The binder covered a mostly helical surface of an outer membrane lipoprotein BamD-like domain-containing protein from Ignavibacteria, where hydrophobic side chains lay among charged and polar ones. It was an 82-residue minibinder that met this surface with its first two helices and the loop between them. The structures here were all predicted, and each outcome came from scoring their interfaces rather than from measurement.

Target sequence: MKKLFVVFILLGLISCSKSLESNFNQANELLKQNKIEEAVAEFTKIAESGDKNFAPKALVQLATIYQNRMDKNISSIESADKAQYFFRTIYDKYPDNPDAPKALFMSAFILANELNKYDEATKTYNLFLEKFPNHELAASAKQELEYIGLSPEEILKRKMAQQ

Starting binder sequence: MTEEELRELAEKFAETVREEVERLVREKGKLDEDASIVLDYYAYVYGKALFEKLGLDLEKYGERFVELAIEFIRKFAEEAMQ

In silico complex, binder last:
Amino acid sequence: MKKLFVVFILLGLISCSKSLESNFNQANELLKQNKIEEAVAEFTKIAESGDKNFAPKALVQLATIYQNRMDKNISSIESADKAQYFFRTIYDKYPDNPDAPKALFMSAFILANELNKYDEATKTYNLFLEKFPNHELAASAKQELEYIGLSPEEILKRKMAQQ
Amino acid sequence: MTEEELRELAEKFAETVREEVERLVREKGKLDEDASIVLDYYAYVYGKALFEKLGLDLEKYGERFVELAIEFIRKFAEEAMQ
């Protein structure tokens, strides 16, 4: 009786862990099939799980879905706002995750260049430089700070001048 | 607009970020995933804005333009790794 009980507990624990991984793999398959609403629903459940491994991964996928405008039922501006929100959430909840520096950078970039939220973008780039001063994107963050409020044409002109 | 003309425009766009590509490769010996995603997104935002400024049909050509721009960015990264 005790051996059977231990086996059931181990099978249950293994099943729960495989459930999150299985759900993540299922969500990616739905995304490959262009079943965007279903993929978002599954990634959202995983993102809300609080799991240190799969929740950040699901948040990356959610941010990417909206970054790429894959939900055709919302405006481009609303999609950009969701993307920056999911990127920011990765840093806010999982600051030690390897994706957190890129996610924070992408949040600031979207705020500045797609949402024209210049004050928020400035604060977010400065936070990036404070937390990740030696990251490979630190030089890029400094450049983007100088570009805040400029038109894309002016930004491209300045990028050409640096070459 | 011909494929050739679109390719020329995409190369000119990618030139605008060539120094940044070369710097990122110099620092890590390659263009890693984080840098690649950021540069790809530059093509989506800055490249499309350039495309629209030039009065080109973004709906018809925009996706292909971005694909070509990303190809040139990766080509510049490969050249910088040599």
């Amino acid at each position: 009786m005790k051996k059977l009980f231990v086996v059931f507990i181990l099978l249950g624990l293994i099943s729960c862990s495989k459930s999150l991984e299985s759900n993540f793999n299922q969500a990616n398959e739905l995304l490959k099939q262009n079943k965007i609403e279903e993929a978002v629903a599954e990634f959202t459940k995983i993102a809300e799980s609080g799991d240190k491994n799969f929740a950040p991964k699901a948040l990356v996928q959610l941010a990417t879905i909206y970054q790429n405008r894959m939900d055709k039922n919302i405006s481009s501006i609303e999609s950009a706002d969701k993307a920056q929100y999911f990127f920011r959430t990765i840093y806010d909840k999982y600051p030690d995750n390897p994706d957190a520096p890129k996610a924070l950078f992408m949040s600031a970039f979207i705020l500045a260049n797609e949402l024209n939220k210049y004050d928020e973008a400035t604060k977010t780039y400065n936070l990036f430089l404070e937390k990740f001063p030696n990251h490979e994107l630190a030089a890029s963050a400094k450049q983007e700070l100088e570009y805040i409020g400029l038109s894309p044409e002016e930004i491209l002109k300045r990028k050409m001048a640096q070459q | 607009m011909t494929e050739e003309e679109l390719r020329e425009l995409a190369e000119k766009f990618a030139e605008t970020v060539r120094e940044e590509v070369e710097r990122l490769v110099r620092e890590k010996g390659k263009l890693d995933e984080d840098a690649s995603i950021v540069l790809d997104y530059y093509a989506y935002v800055y490249g499309k804005a350039l495309f629209e400024k030039l009065g080109l049909d973004l709906e018809k050509y925009g996706e292909r333009f971005v694909e070509l721009a990303i190809e040139f960015i990766r080509k510049f990264a490969e050249e910088a790794m040599q």

Each variant was made from the baseline, the best design up to that point, and compared with it.

## Variant 1: position 38

Changing valine 38 to phenylalanine in the binder's second helix gave a design far inferior by the score. Val38 had rested against Phe105 and Leu137 of the target, whereas the variant could not be placed reliably. The ring may have been too large for a space that suited a small branched side chain. The starting design remained the baseline.

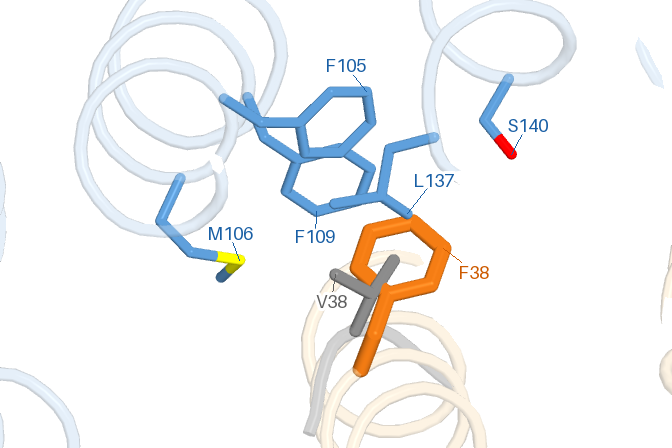
Valine 38 to phenylalanine, with the old side chain in gray, the new one in orange, and target residues including Phe105 and Leu137 in blue. These views use one predicted model apiece and draw its polar contacts as dashes; the text counts only contacts that most of the models share.

## Variant 2: position 37

The neighbouring replacement, isoleucine 37 to glutamate, was far superior by the score. Ile37 had lain against the target's Lys102 without offering a partner for its charge. Glu37 kept that packing and added a salt bridge, the likeliest source of the gain. Farther along the helix, binder Ala49 met target Glu153, although binder Glu52 also came near that like charge. Glu37 was carried forward.

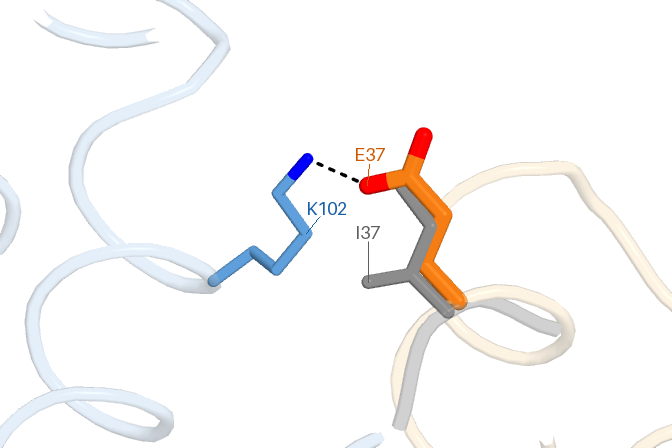
Isoleucine 37 to glutamate, beside the target's Lys102.

## Variant 3: positions 20, 37 and 41

Glutamate 20 to tyrosine, glutamate 37 to tryptophan and tyrosine 41 to serine together made a far inferior design by the score. In the baseline, Glu20 on the first helix had hydrogen-bonded to target Ser140, and Glu37 had paired with Lys102. Tyr41, on the second helix, had spread across the target's Gln67, Met106, Phe109 and Ile110 while hydrogen-bonding to Glu114. No dependable pose emerged, and the loss could not be assigned to any one replacement.

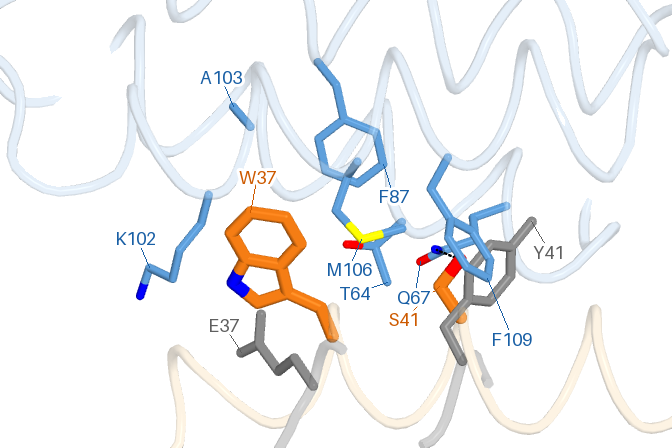
Tyrosine 41 to serine and glutamate 37 to tryptophan, with target residues including Gln67, Lys102, Met106 and Phe109.

## Variant 4: position 38

By the score, valine 38 to glycine was far inferior to the baseline. Glycine left no side chain to cover the target's Phe105 and Leu137, and the binder's placement became uncertain. Lost packing was a plausible cause, perhaps compounded by glycine's tendency to loosen a helix.

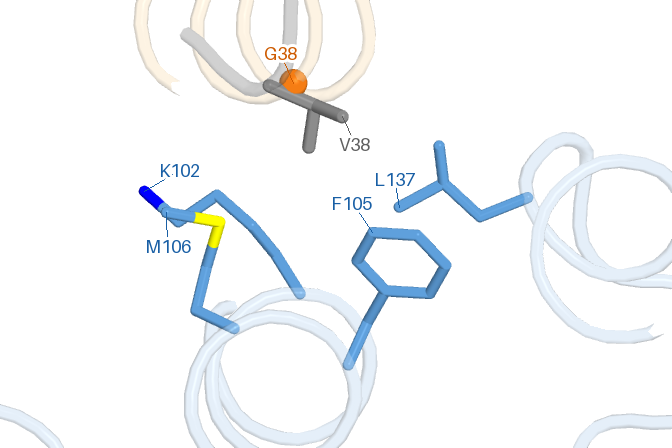
Valine 38 to glycine, laid onto the earlier design's pose, with target Lys102, Phe105, Met106 and Leu137.

## Variant 5: position 41

Tyrosine 41 to phenylalanine proved inferior by a wide margin on the score. The replacement kept the ring and removed only the hydroxyl, the group able to hydrogen-bond to the target's Glu114, yet the prediction gave no trustworthy arrangement of the complex. This suggested that the site needed a polar anchor as well as aromatic packing.

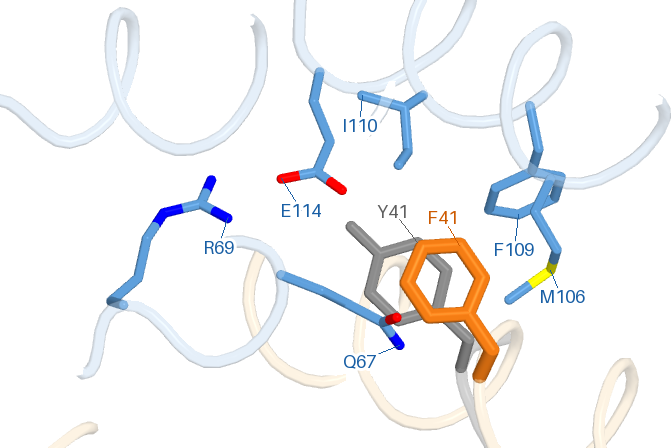
Tyrosine 41 to phenylalanine, among target residues including Met106, Phe109 and Glu114.

## Variant 6: position 38

With valine 38 to tryptophan, the design was again far inferior by the score. Trp38 retained the contacts with target Phe105 and Leu137 and reached Met106, Phe109 and Ser140 as well. However, binder Tyr42 lost both its packing against Phe109 and its hydrogen bond to Glu144, and binder Glu15 lost its bond to Gln163. The indole seemed to gain contact at the expense of other positions, so Val38 stayed.

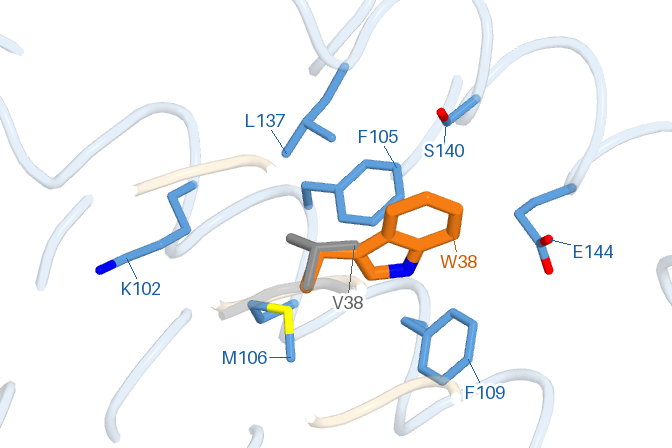
Valine 38 to tryptophan, with target residues including Phe105, Phe109, Leu137 and Glu144.

## Variant 7: positions 16, 41 and 53

This variant combined threonine 16 to leucine, tyrosine 41 to phenylalanine and lysine 53 to phenylalanine, and the score rated it far inferior. Thr16 on the first helix had touched target Met160, while Lys53 on the second had no consistent partner in the baseline. The variant had no convincing pose. Removing the Tyr41 hydroxyl had been very costly alone and might have sufficed here, leaving the other two replacements unresolved.

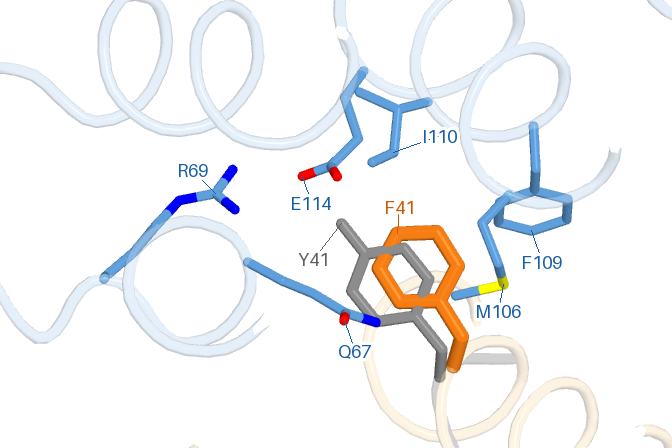
Tyrosine 41 to phenylalanine in the combined variant, near target Gln67, Arg69, Phe109 and Glu114.

## Variant 8: position 15

Glutamate 15 to alanine, in the first helix, left the score essentially unchanged. Glu15 had shared a backbone hydrogen bond with Gln163, the last residue of the target chain, which Ala15 only grazed. That bond apparently contributed little, as might be expected at a chain end. The baseline kept Glu15.

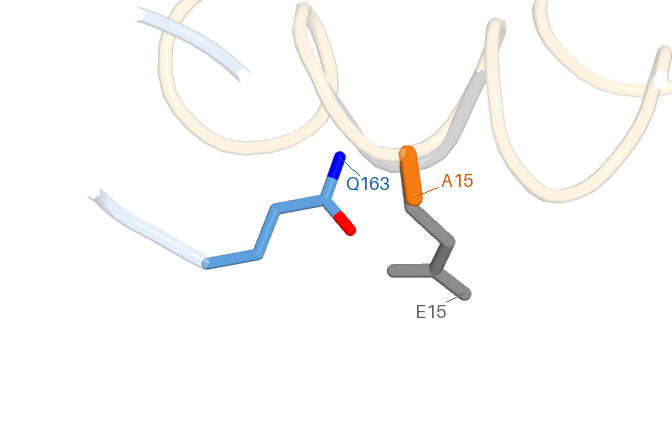
Glutamate 15 to alanine, next to the target's Gln163.

## Variant 9: position 42

Changing tyrosine 42 to lysine in the second helix produced a superior design by the score. Tyr42 had leaned on target Phe109 and hydrogen-bonded to Glu144. Lys42 preserved the Phe109 contact and formed a salt bridge with Glu144, so a long aliphatic stem with a positive tip appeared to suit both neighbours. Binder Tyr41 also gained a hydrogen bond to target Arg69, and binder Lys53 settled against Glu153. Lys42 joined Glu37 in the baseline.

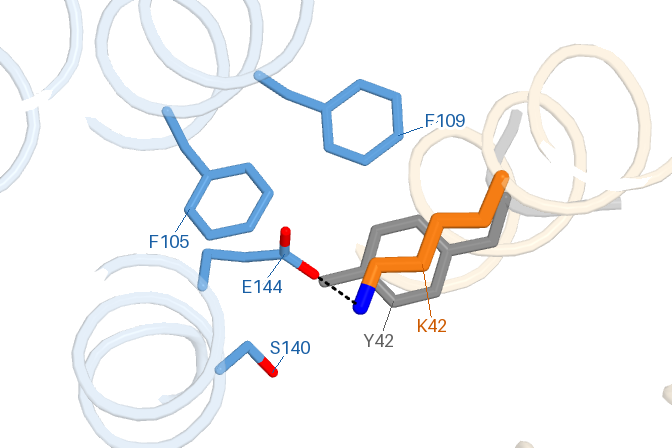
Tyrosine 42 to lysine, with target Phe105, Phe109, Ser140 and Glu144.

## Variant 10: positions 24, 28 and 45

Leucine 24 to valine, lysine 28 to leucine and valine 45 to glycine were, as a set, far inferior by the score. Leu24 and Lys28 on the first helix had both contacted target Glu136, the lysine through a salt bridge as well. Val45 on the second had covered target Phe109 and Glu114. The variant could not be positioned with confidence, possibly because both helices gave up contacts at once.

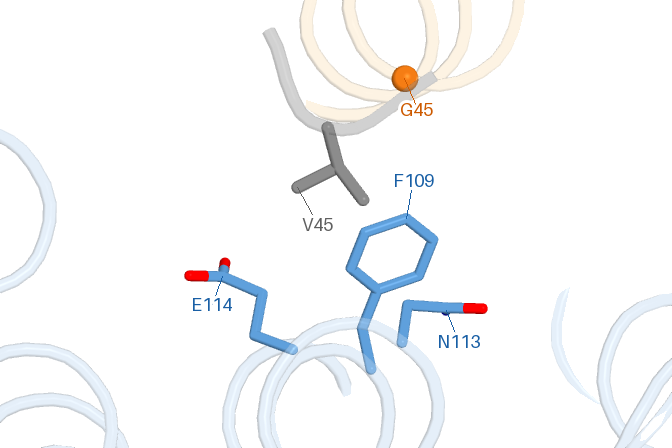
Valine 45 to glycine, facing target Phe109, Asn113 and Glu114.

## Variant 11: positions 13, 20 and 35

Combining phenylalanine 13 to aspartate, glutamate 20 to tryptophan and alanine 35 to isoleucine gave a far inferior score. On the first helix, Asp13 lost the contact that Phe13 had made with target Leu156. Trp20 traded the Ser140 hydrogen bond for one to Gln143 and lay across Ser140, Gln143 and Glu144. On the second helix, Ile35 pressed against target Glu136 and Leu137.

The binder also shifted, pulling its Thr16 off target Lys159 and Met160 and breaking the bond from its Arg23 to Ser140. The new packing apparently did not offset those losses, though no single replacement could be blamed.

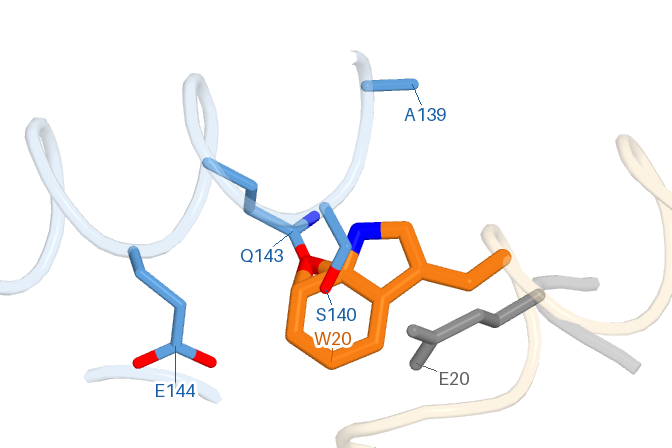
Glutamate 20 to tryptophan, with target Ala139, Ser140, Gln143 and Glu144.

## Variant 12: position 53

Lysine 53 to isoleucine was far inferior by the score. Both side chains lay against target Glu153, but the replacement removed a positive charge where that glutamate sat close to the binder's Glu52. On the first helix, binder Arg23 also lost its contacts with target Ala139 and Ser140. Either change may have mattered, although the local contacts did not explain so large a drop.

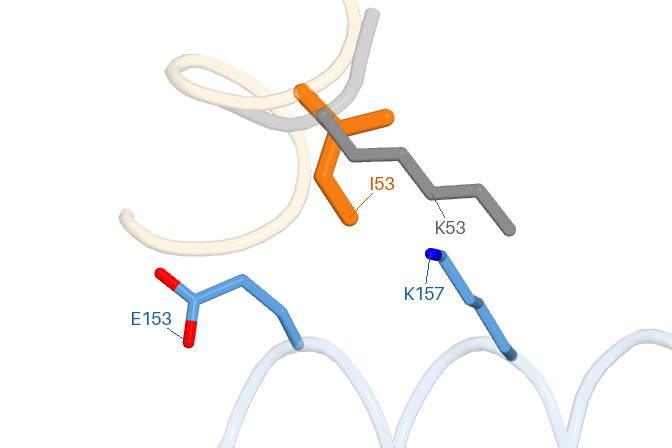
Lysine 53 to isoleucine, beside target Glu153 and Lys157.

## Variant 13: positions 28, 41 and 45

When lysine 28 to alanine, tyrosine 41 to arginine and valine 45 to isoleucine were made together, the result was far inferior by the score. Ala28 gave up the salt bridge to target Glu136. Arg41 formed one with Glu114, but lost the Ile110 contact and brought a positive charge near the target's Arg69. Ile45 touched Pro152 in place of Phe109, from which binder Tyr46 also withdrew. Poorer hydrophobic coverage and charge matching may both have contributed.

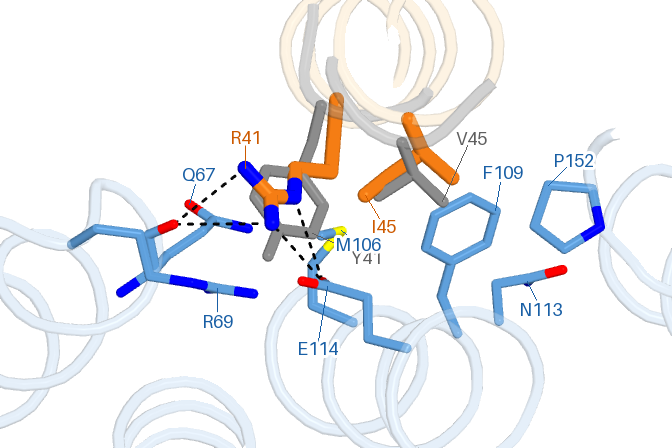
Tyrosine 41 to arginine and valine 45 to isoleucine, with target residues including Arg69, Phe109, Glu114 and Pro152.

## Variant 14: position 32

In the loop between the helices, aspartate 32 to serine was superior by the score. Asp32 had held a negative charge near the target's Glu136, and Ser32 hydrogen-bonded to that same residue. Exchanging a likely repulsion for a polar bond offered a simple explanation. The baseline now carried Ser32, Glu37 and Lys42.

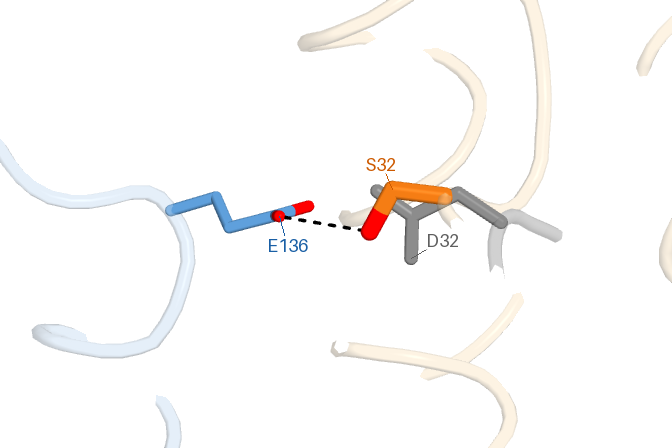
Aspartate 32 to serine, near the target's Glu136.

## Variant 15: positions 44, 52 and 53

Tyrosine 44 to lysine, glutamate 52 to lysine and lysine 53 to isoleucine, all in the second helix, were jointly superior by the score. Tyr44 had only brushed target Arg69 and Glu114, whereas Lys44 hydrogen-bonded to Asn68. Lys52 replaced a like-charge approach to target Glu153 with packing and a salt bridge, and Ile53 lay against Glu153 and Lys157.

Since Ile53 alone had been strongly unfavorable, its effect seemed to depend on context. Lys52 may have supplied the positive charge that position 53 gave up, but no variant isolated that effect. All three replacements were kept.

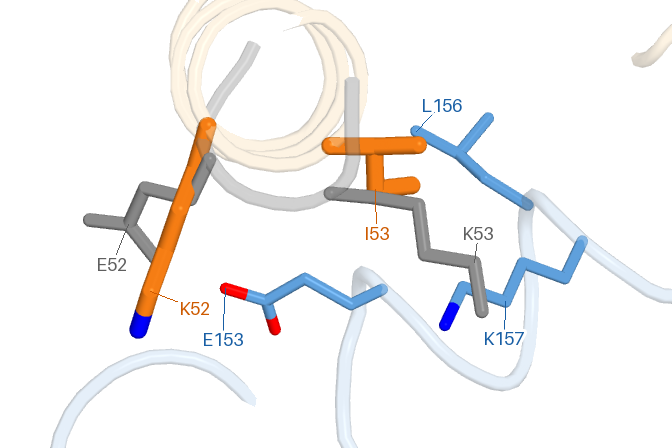
Lysine 53 to isoleucine and glutamate 52 to lysine, with target Glu153, Leu156 and Lys157.

## The best design

Variant 15 was the best overall, far superior to the start by the score and with a confidently predicted interface. It differed from the start by Ser32, Glu37, Lys42, Lys44, Lys52 and Ile53.

Final binder sequence: MTEEELRELAEKFAETVREEVERLVREKGKLSEDASEVLDYKAKVYGKALFKILGLDLEKYGERFVELAIEFIRKFAEEAMQ

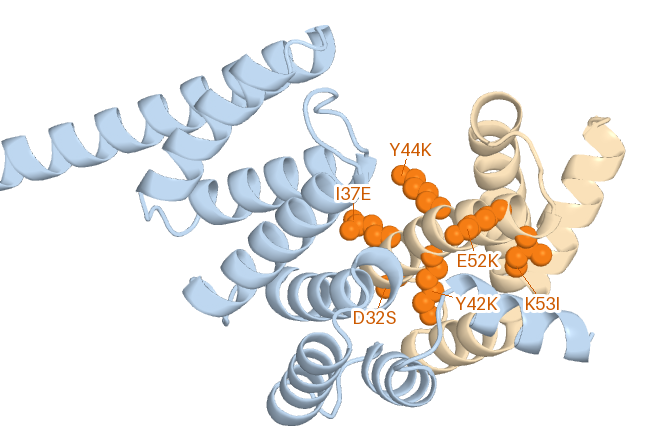
The final complex, with the target in pale blue, the binder in pale orange and the side chains that differ from the start as orange spheres.

## What this target wanted

The predictions favored a second helix that covered the target's Phe105, Met106, Phe109 and Leu137. Binder position 38 did best with a compact valine, and position 41 with tyrosine, whose ring packed broadly while its hydroxyl could reach target Glu114. Binder Val45 and Tyr46 extended this packing, while Phe13, Thr16, Glu20, Arg23, Leu24 and Lys28 supported it from the first helix, though none of these was tested alone.

Around that core, the predictions favored partners for the target's charges: glutamate at binder position 37 for Lys102, lysine at 42 for Glu144, and a neutral serine at 32 for Glu136. Lysines at 44 and 52 and isoleucine at 53 were supported only as a group. The changes to avoid, for predicted binding, were an aromatic ring or glycine at 38, loss of the hydroxyl at 41, an acid at 32, and isoleucine at 53 on its own.